# Substitutions in a minibinder against C2CD3

The target is human C2 domain-containing protein 3 (C2CD3).

Target sequence: SSGLLDVGLRYRRSPRTAEGVLAARTVSISVQIIRACGLQAAAKALAEREPALQFSATVGVNASVTTHLSFLPQGEQRRTHPVACSFCPEFSHHVEFTCNLVTQHCSGEACFLAELLEFAEVIFAVYHENTKSASDIISIESCKEYLLGVVKVPTKELLIKRSGITGWY

Starting binder sequence: SEKVFIYVRGDDPEKLWEIAKKVAEEAAKLGLEFIVEYDPKTGTLIILVTGDSPEELEKAVELAKEIAEKYGAKVEVRRE

Predicted structure:
Amino acid sequence: SSGLLDVGLRYRRSPRTAEGVLAARTVSISVQIIRACGLQAAAKALAEREPALQFSATVGVNASVTTHLSFLPQGEQRRTHPVACSFCPEFSHHVEFTCNLVTQHCSGEACFLAELLEFAEVIFAVYHENTKSASDIISIESCKEYLLGVVKVPTKELLIKRSGITGWY
Amino acid sequence: SEKVFIYVRGDDPEKLWEIAKKVAEEAAKLGLEFIVEYDPKTGTLIILVTGDSPEELEKAVELAKEIAEKYGAKVEVRRE
């Protein structure tokens, strides 16, 4: 394996203050991005593709992770803080996606969040963050970030497991 | 949030990377966010610090300067 990501997913209902309308209720899908490991191979492959990038075999990458819930627009993705100089970064990062329990399909039809979760995924993308994108000091054409790997975790188990989903992927 | 760039220059790239590793270790203990890169054309280690608190940014700058100076490296700071 080229690397692993330690994550957790949970499905939580918002607290209620009154007996409510089910169609108006919201839920939180909580995502924990705990840590990664084994990024050495991905970093090496990146260095071969982008020879201007410099990596030390003993230091590591500037890692960050984006999280995207597949049925939400790409603009709803979230990003961790960067963790510098590691092949085994510890993020201890938490994001929440607030979703309506009843929502509308792209066709305009109402549907339950459970119908979306049956086929959805949480998509994690692990990046090396490039200082050049924050400054033009080194190169005019350098990229802001470089993809190290992608992890996809199906959400359907959230429909069954009350404690959520956790583990290495 | 504000950005500070710290340029660390020296003759030995291995020493520069050792500086980077020590800065990252201390930053993790303090909950500070750094990213680090090396420019071989100029022999410069580039440390980018971002934050919302000027006090925490200055702590990060002083941390990086202290570590770099212990290794005899020259340090230049540019605030954005």
């Amino acid at each position: 394996s080229s690397g692993l990501l330690d994550v957790g997913l949970r499905y939580r209902r918002s607290p209620r203050t009154a007996e409510g309308v089910l169609a108006a209720r919201t839920v939180s899908i909580s995502v924990q991005i705990i840590r990664a490991c084994g990024l050495q191979a991905a970093a090496k492959a990146l260095a071969e593709r982008e020879p201007a990038l410099q990596f030390s075999a003993t230091v590591g990458v500037n890692a960050s992770v984006t999280t995207h819930l597949s049925f939400l627009p790409q603009g709803e993705q979230r990003r961790t803080h960067p963790v510098a100089c590691s092949f085994c970064p510890e993020f201890s990062h938490h994001v929440e996606f607030t979703c309506n329990l009843v929502t509308q399909h792209c066709s305009g039809e109402a549907c339950f969040l459970a119908e979306l979760l049956e086929f959805a995924e949480v998509i994690f993308a692990v990046y090396h963050e490039n200082t050049k994108s924050a400054s033009d000091i080194i190169s005019i054409e350098s990229c802001k970030e470089y993809l190290l790997g992608v992890v996809k975790v199906p959400t359907k188990e959230l429909l069954i497991k009350r404690s959520g989903i956790t583990g290495w992927y | 949030s504000e950005k500070v760039f710290i340029y660390v220059r020296g003759d030995d790239p291995e020493k520069l990377w050792e500086i980077a590793k020590k800065v990252a270790e201390e930053a993790a203990k303090l909950g500070l966010e750094f990213i680090v890169e090396y420019d071989p054309k100029t022999g410069t280690l580039i440390i980018l610090v971002t934050g919302d608190s000027p006090e925490e940014l200055e702590k990060a700058v002083e941390l990086a300067k202290e570590i770099a100076e212990k290794y005899g490296a020259k340090v230049e700071v540019r605030r954005e």

All structures and binding outcomes described here are computed predictions, not measurements.

## 1. P13F and E33Y

Binder Pro13 begins helix 1 and Glu33 lies in strand 2; their contacts are unknown because the starting design cannot be placed reliably on the target. Making both aromatic is predicted to weaken binding. The variant's placement is also uncertain, so contacts offer no explanation.

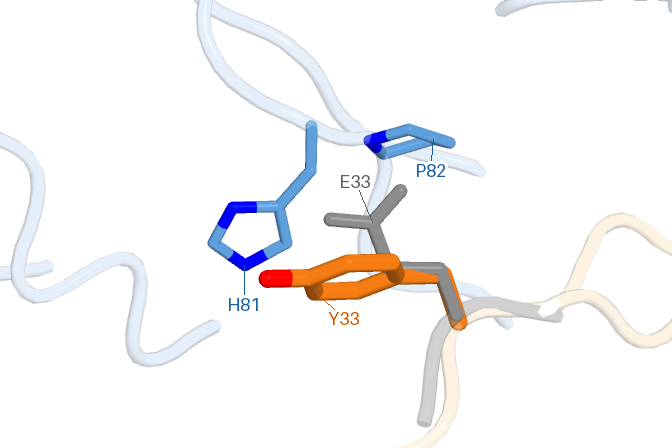
E33Y near target His81 and Pro82, with the old side chain gray, the new one orange and target residues blue. Throughout, dashed lines are the polar contacts of just the one model drawn; only those that persist from model to model count as bonds in the text.

## 2. A24M and F34V

Again in the starting design, Ala24 in helix 1 grows and Phe34 in strand 2 shrinks. Predicted binding is reduced. No dependable interface emerges to show why, and neither substitution is kept.

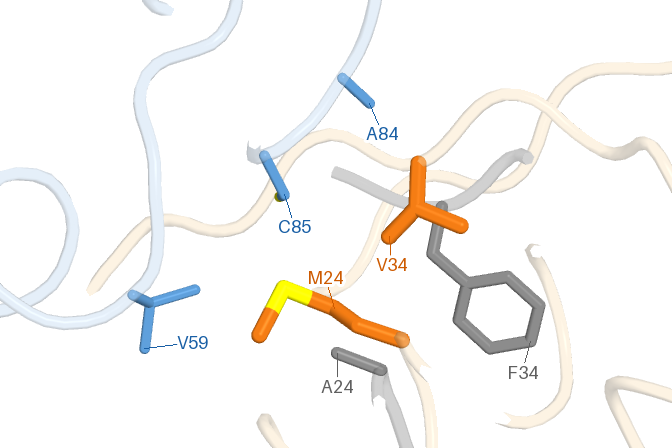
A24M and F34V near target Val59, Ala84 and Cys85, with the old binder overlaid on the new pose.

## 3. F34V and E37T

F34V is now paired with a change at Glu37, another strand 2 residue with undefined contacts. The pair is predicted to strengthen binding greatly, and this variant becomes the working design.

Binder Val34 rests against target Ala84, while binder Thr37 hydrogen-bonds to target Asn130 and the backbone of target Thr131. Both new residues are β-branched, which may steady the strand, and threonine's short reach seems to suit this polar patch. Neither substitution is tested alone.

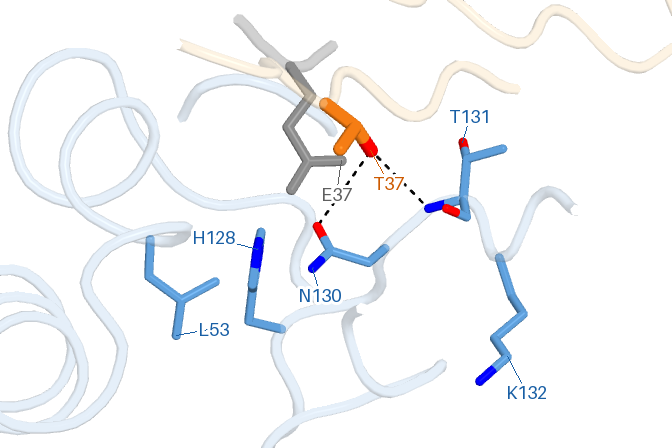
E37T among target Leu53, His128, Asn130, Thr131 and Lys132.

## 4. P13W

Tryptophan replaces binder Pro13, which has no consistent target contact. The variant is much less likely to bind, by the model, and is discarded. Its placement becomes uncertain, perhaps because proline helps to start the helix and so supports the fold.

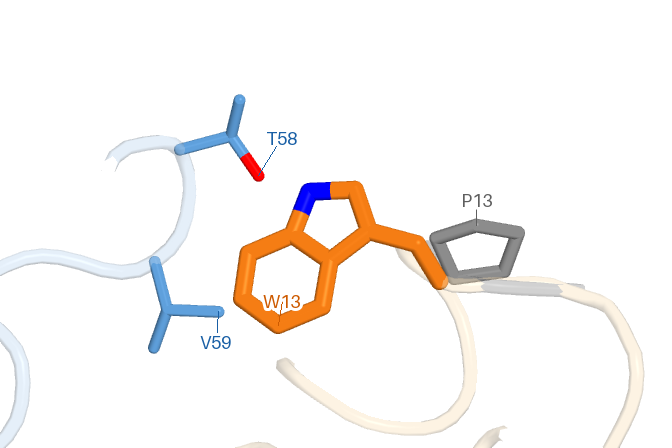
P13W near target Thr58 and Val59, with the old binder overlaid on the new pose.

## 5. I35Y

Binder Ile35, in strand 2, touches target Asn62, Pro82, Glu129 and Asn130. Tyrosine here is predicted to impair binding severely, so isoleucine stays. The binder no longer docks reliably, suggesting that the large ring fits this site poorly.

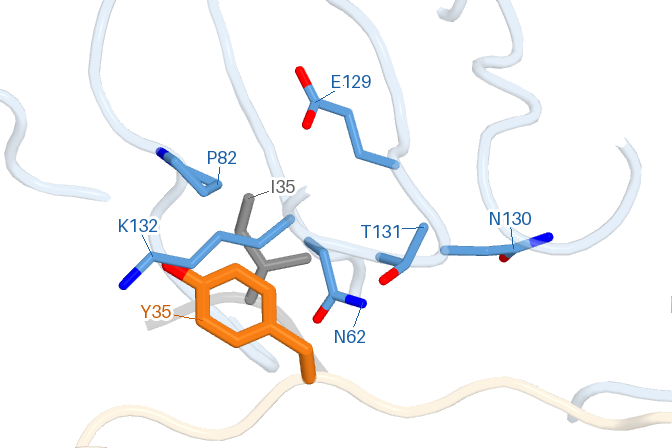
I35Y among target Asn62, Pro82, Glu129, Asn130, Thr131 and Lys132.

## 6. V8I and A24I

Binder Val8, in strand 1, makes no lasting target contact, whereas binder Ala24 touches target Cys85. Changing both to isoleucine is predicted to be harmful, and the working design stands.

Ile24 reaches target Ala84 as well as Cys85, and the binder shifts. Its strand 1 gains contacts with target Ala134 and Ile140, but its Glu33 and Ile35 leave target Pro82, and its Ile46 leaves target Ile138. These losses may outweigh the gains.

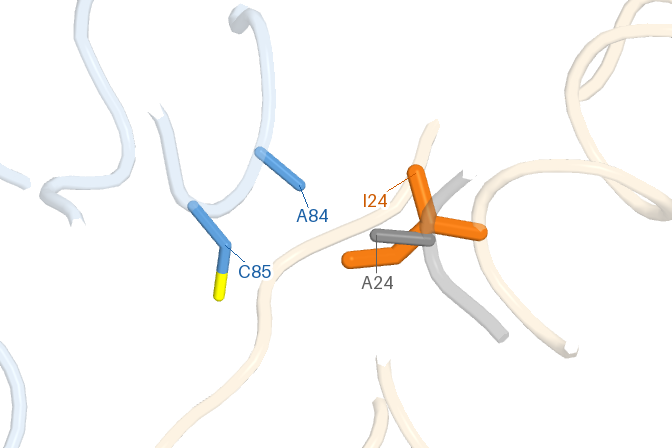
A24I beside target Ala84 and Cys85.

## 7. D12S and E33Y

Binder Asp12 occupies a loop without regular target contact, and binder Glu33 lies against target His81 and Pro82. With serine and tyrosine in their places, predicted binding is improved, and both are carried forward.

Tyr33 keeps the same partners, whose rings plausibly suit an aromatic neighbor better than a carboxylate. As the pose shifts, binder Trp17 and Pro40 meet target Ser56 and Gln54, respectively, while contacts with target Phe55 and Ile138 are lost. Ser12 gains no partner but could contribute indirectly.

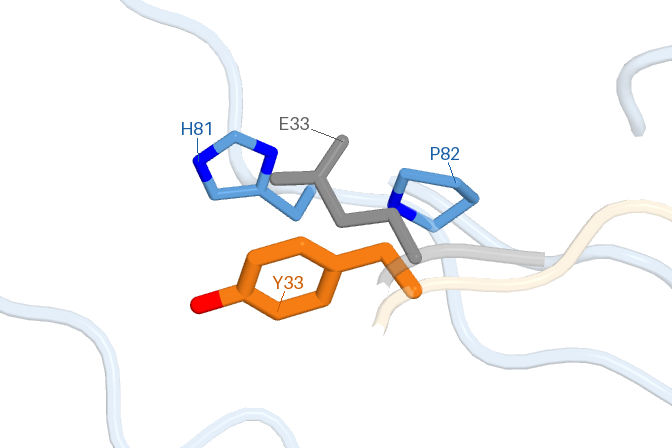
E33Y beside target His81 and Pro82.

## 8. I35L

Binder Ile35, still against target Asn62, Pro82, Glu129 and Asn130, is exchanged for its isomer leucine. This is predicted to weaken binding sharply and is not kept. The model finds no convincing arrangement, which suggests that side-chain shape matters here beyond size and hydrophobicity.

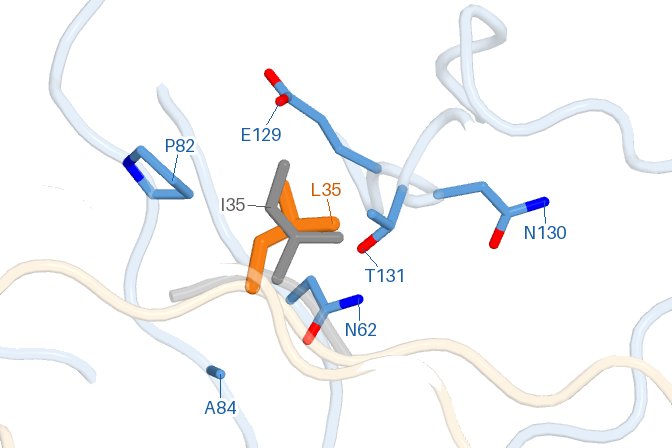
I35L among target Asn62, Pro82, Ala84, Glu129, Asn130 and Thr131.

## 9. P13W

Binder Pro13, still without a target partner, becomes tryptophan in the design carrying Ser12 and Tyr33. Predicted binding is greatly reduced, and proline is retained. The defined pose disappears again, consistent with a structural role for proline.

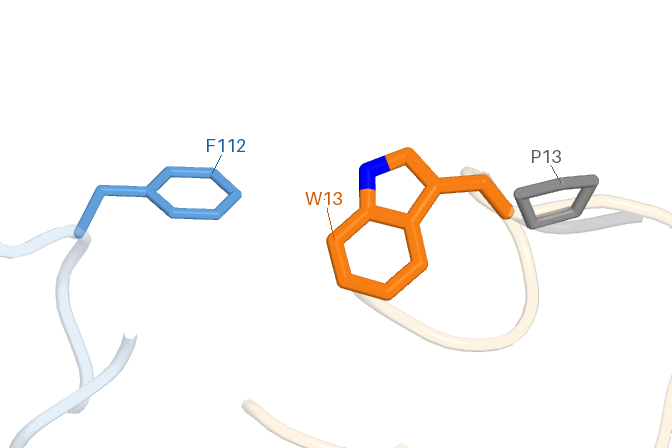
P13W near target Phe112, with the old binder overlaid on the new pose.

## 10. D11L, P13W and A24I

Binder Asp11, in a loop, and Pro13 lack stable target contacts, while binder Ala24 touches target Cys85. The triple substitution is predicted to be very harmful and is dropped. No trustworthy interface remains. P13W could account for this, given its effect alone, leaving the other two effects unresolved.

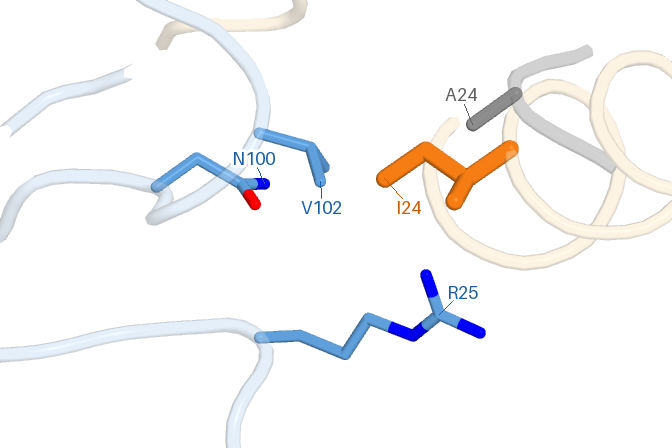
A24I near target Arg25, Asn100 and Val102, with the old binder overlaid on the new pose.

## 11. V8I, A24I and A28R

The pair from variant 6 is joined by arginine at position 28 of helix 1. Of the original binder residues, only Ala24 consistently touches the target, at Cys85. The combination is predicted to improve binding substantially and becomes the working design.

Ile24 spans target Ala84 and Cys85, probably covering this small nonpolar patch more fully. In the shifted pose, binder Trp17 trades target Ser56 for Cys85, and binder Phe5 and Thr37 settle against target Thr131. A hydrogen bond from Thr37 to target Thr131 is lost, although the one to its backbone remains, and binder Tyr7 leaves target Ile137.

Neither Ile8 nor Arg28 gains a target partner. The contrast with variant 6 could reflect Arg28, the intervening D12S and E33Y, or their combination.

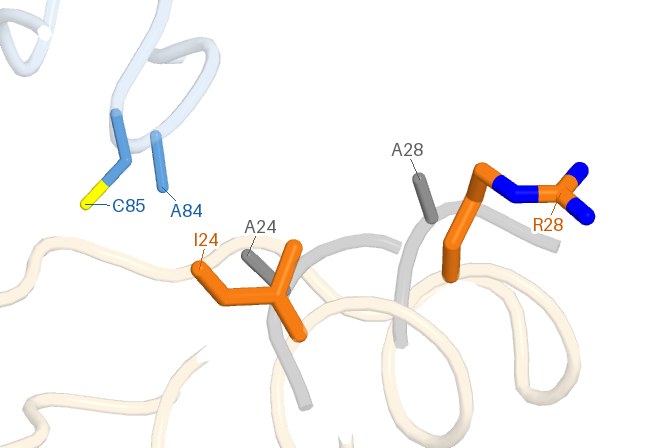
A24I and A28R with target Ala84 and Cys85.

## 12. I8V, P13F and Y33W

Binder Tyr33 lies against target His81 and Pro82, whereas binder Ile8 and Pro13 have no persistent partners. Replacing all three makes the design far less likely to bind, by the model, so none of the changes is adopted. The binder takes a different pose, with Trp33 against target Phe112 and Phe119. The indole may be too bulky for the original site, but losing Pro13 or Ile8 could also be responsible.

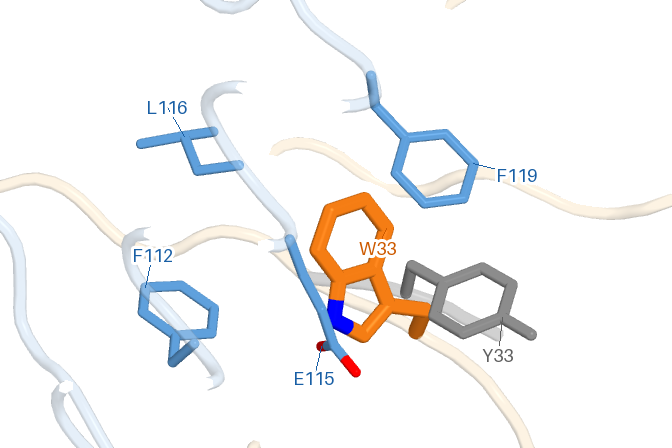
Y33W near target Phe112, Glu115, Leu116 and Phe119, with the old binder overlaid on the new pose.

## 13. T37S and L45W

Binder Thr37 touches target Asn130 and Thr131 and hydrogen-bonds to the latter's backbone; binder Leu45, in strand 3, meets target Phe55. The substitutions are predicted to impair binding heavily and are rejected. Placement becomes unreliable, possibly through loss of threonine's methyl group, crowding by tryptophan, or both.

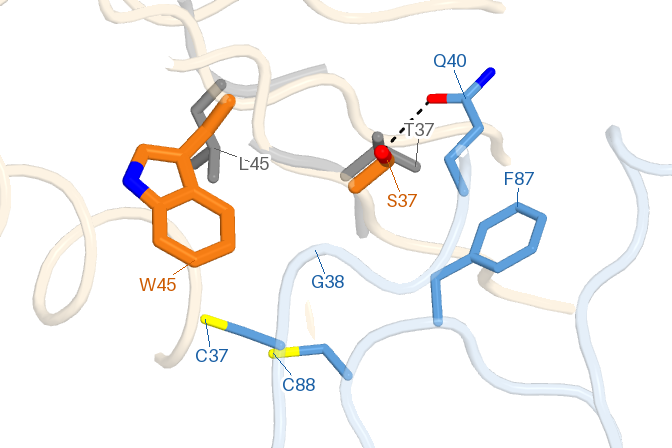
T37S and L45W near target Cys37, Gly38, Gln40, Phe87 and Cys88, with the old binder overlaid on the new pose.

## 14. I35S

Serine replaces binder Ile35, which now contacts target Asn62, Pro82 and Glu129. Predicted binding is strongly reduced, and isoleucine remains. The variant has no well-defined pose, probably because a small polar side chain cannot fill the same space.

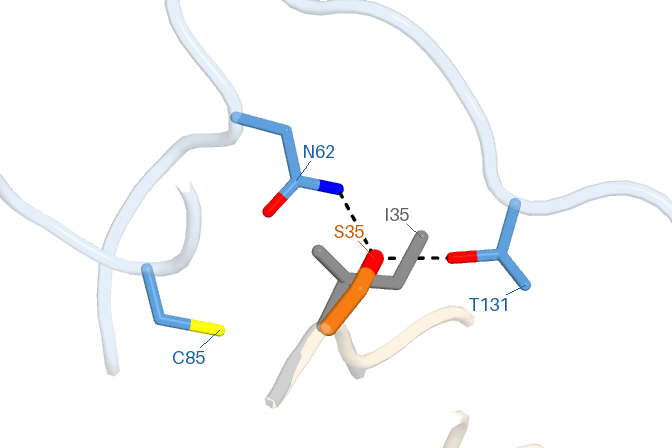
I35S near target Asn62, Cys85 and Thr131.

## The final design and what the predictions favor

Variant 11 is the best overall, carrying V8I, D12S, A24I, A28R, E33Y, F34V and E37T. Its interface is confidently modelled, and its predicted binding is far better than the starting design's.

Final sequence: SEKVFIYIRGDSPEKLWEIAKKVIEEARKLGLYVIVTYDPKTGTLIILVTGDSPEELEKAVELAKEIAEKYGAKVEVRRE

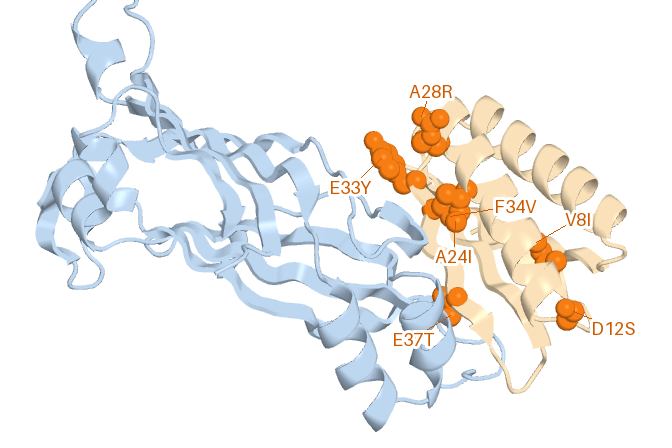
The final complex, with the target pale blue, the binder pale orange and side chains that differ from the start as orange spheres.

The predictions favor an interface centered on binder strand 2: tyrosine at 33 against target His81 and Pro82, compact valine at 34 against target Ala84, isoleucine at 35 among target Asn62, Pro82 and Glu129, and threonine at 37 hydrogen-bonded to the backbone of target Thr131. The binder's Val36 backbone and Asp39 add hydrogen bonds to target Asn62 and Ser133, respectively.

Hydrophobic binder side chains flank this core, with Trp17, Tyr38 and Leu45 on target Phe55, and Ile24 on target Ala84 and Cys85. All retained substitutions arrive in groups, so the support is for the combination, and Ile24 in particular appears in both improved and impaired variants.

The predictions disfavor tyrosine, leucine or serine at binder position 35, the pairing of T37S with L45W, and aromatic replacements for binder Pro13, especially tryptophan, even though that proline makes no lasting contact with the target.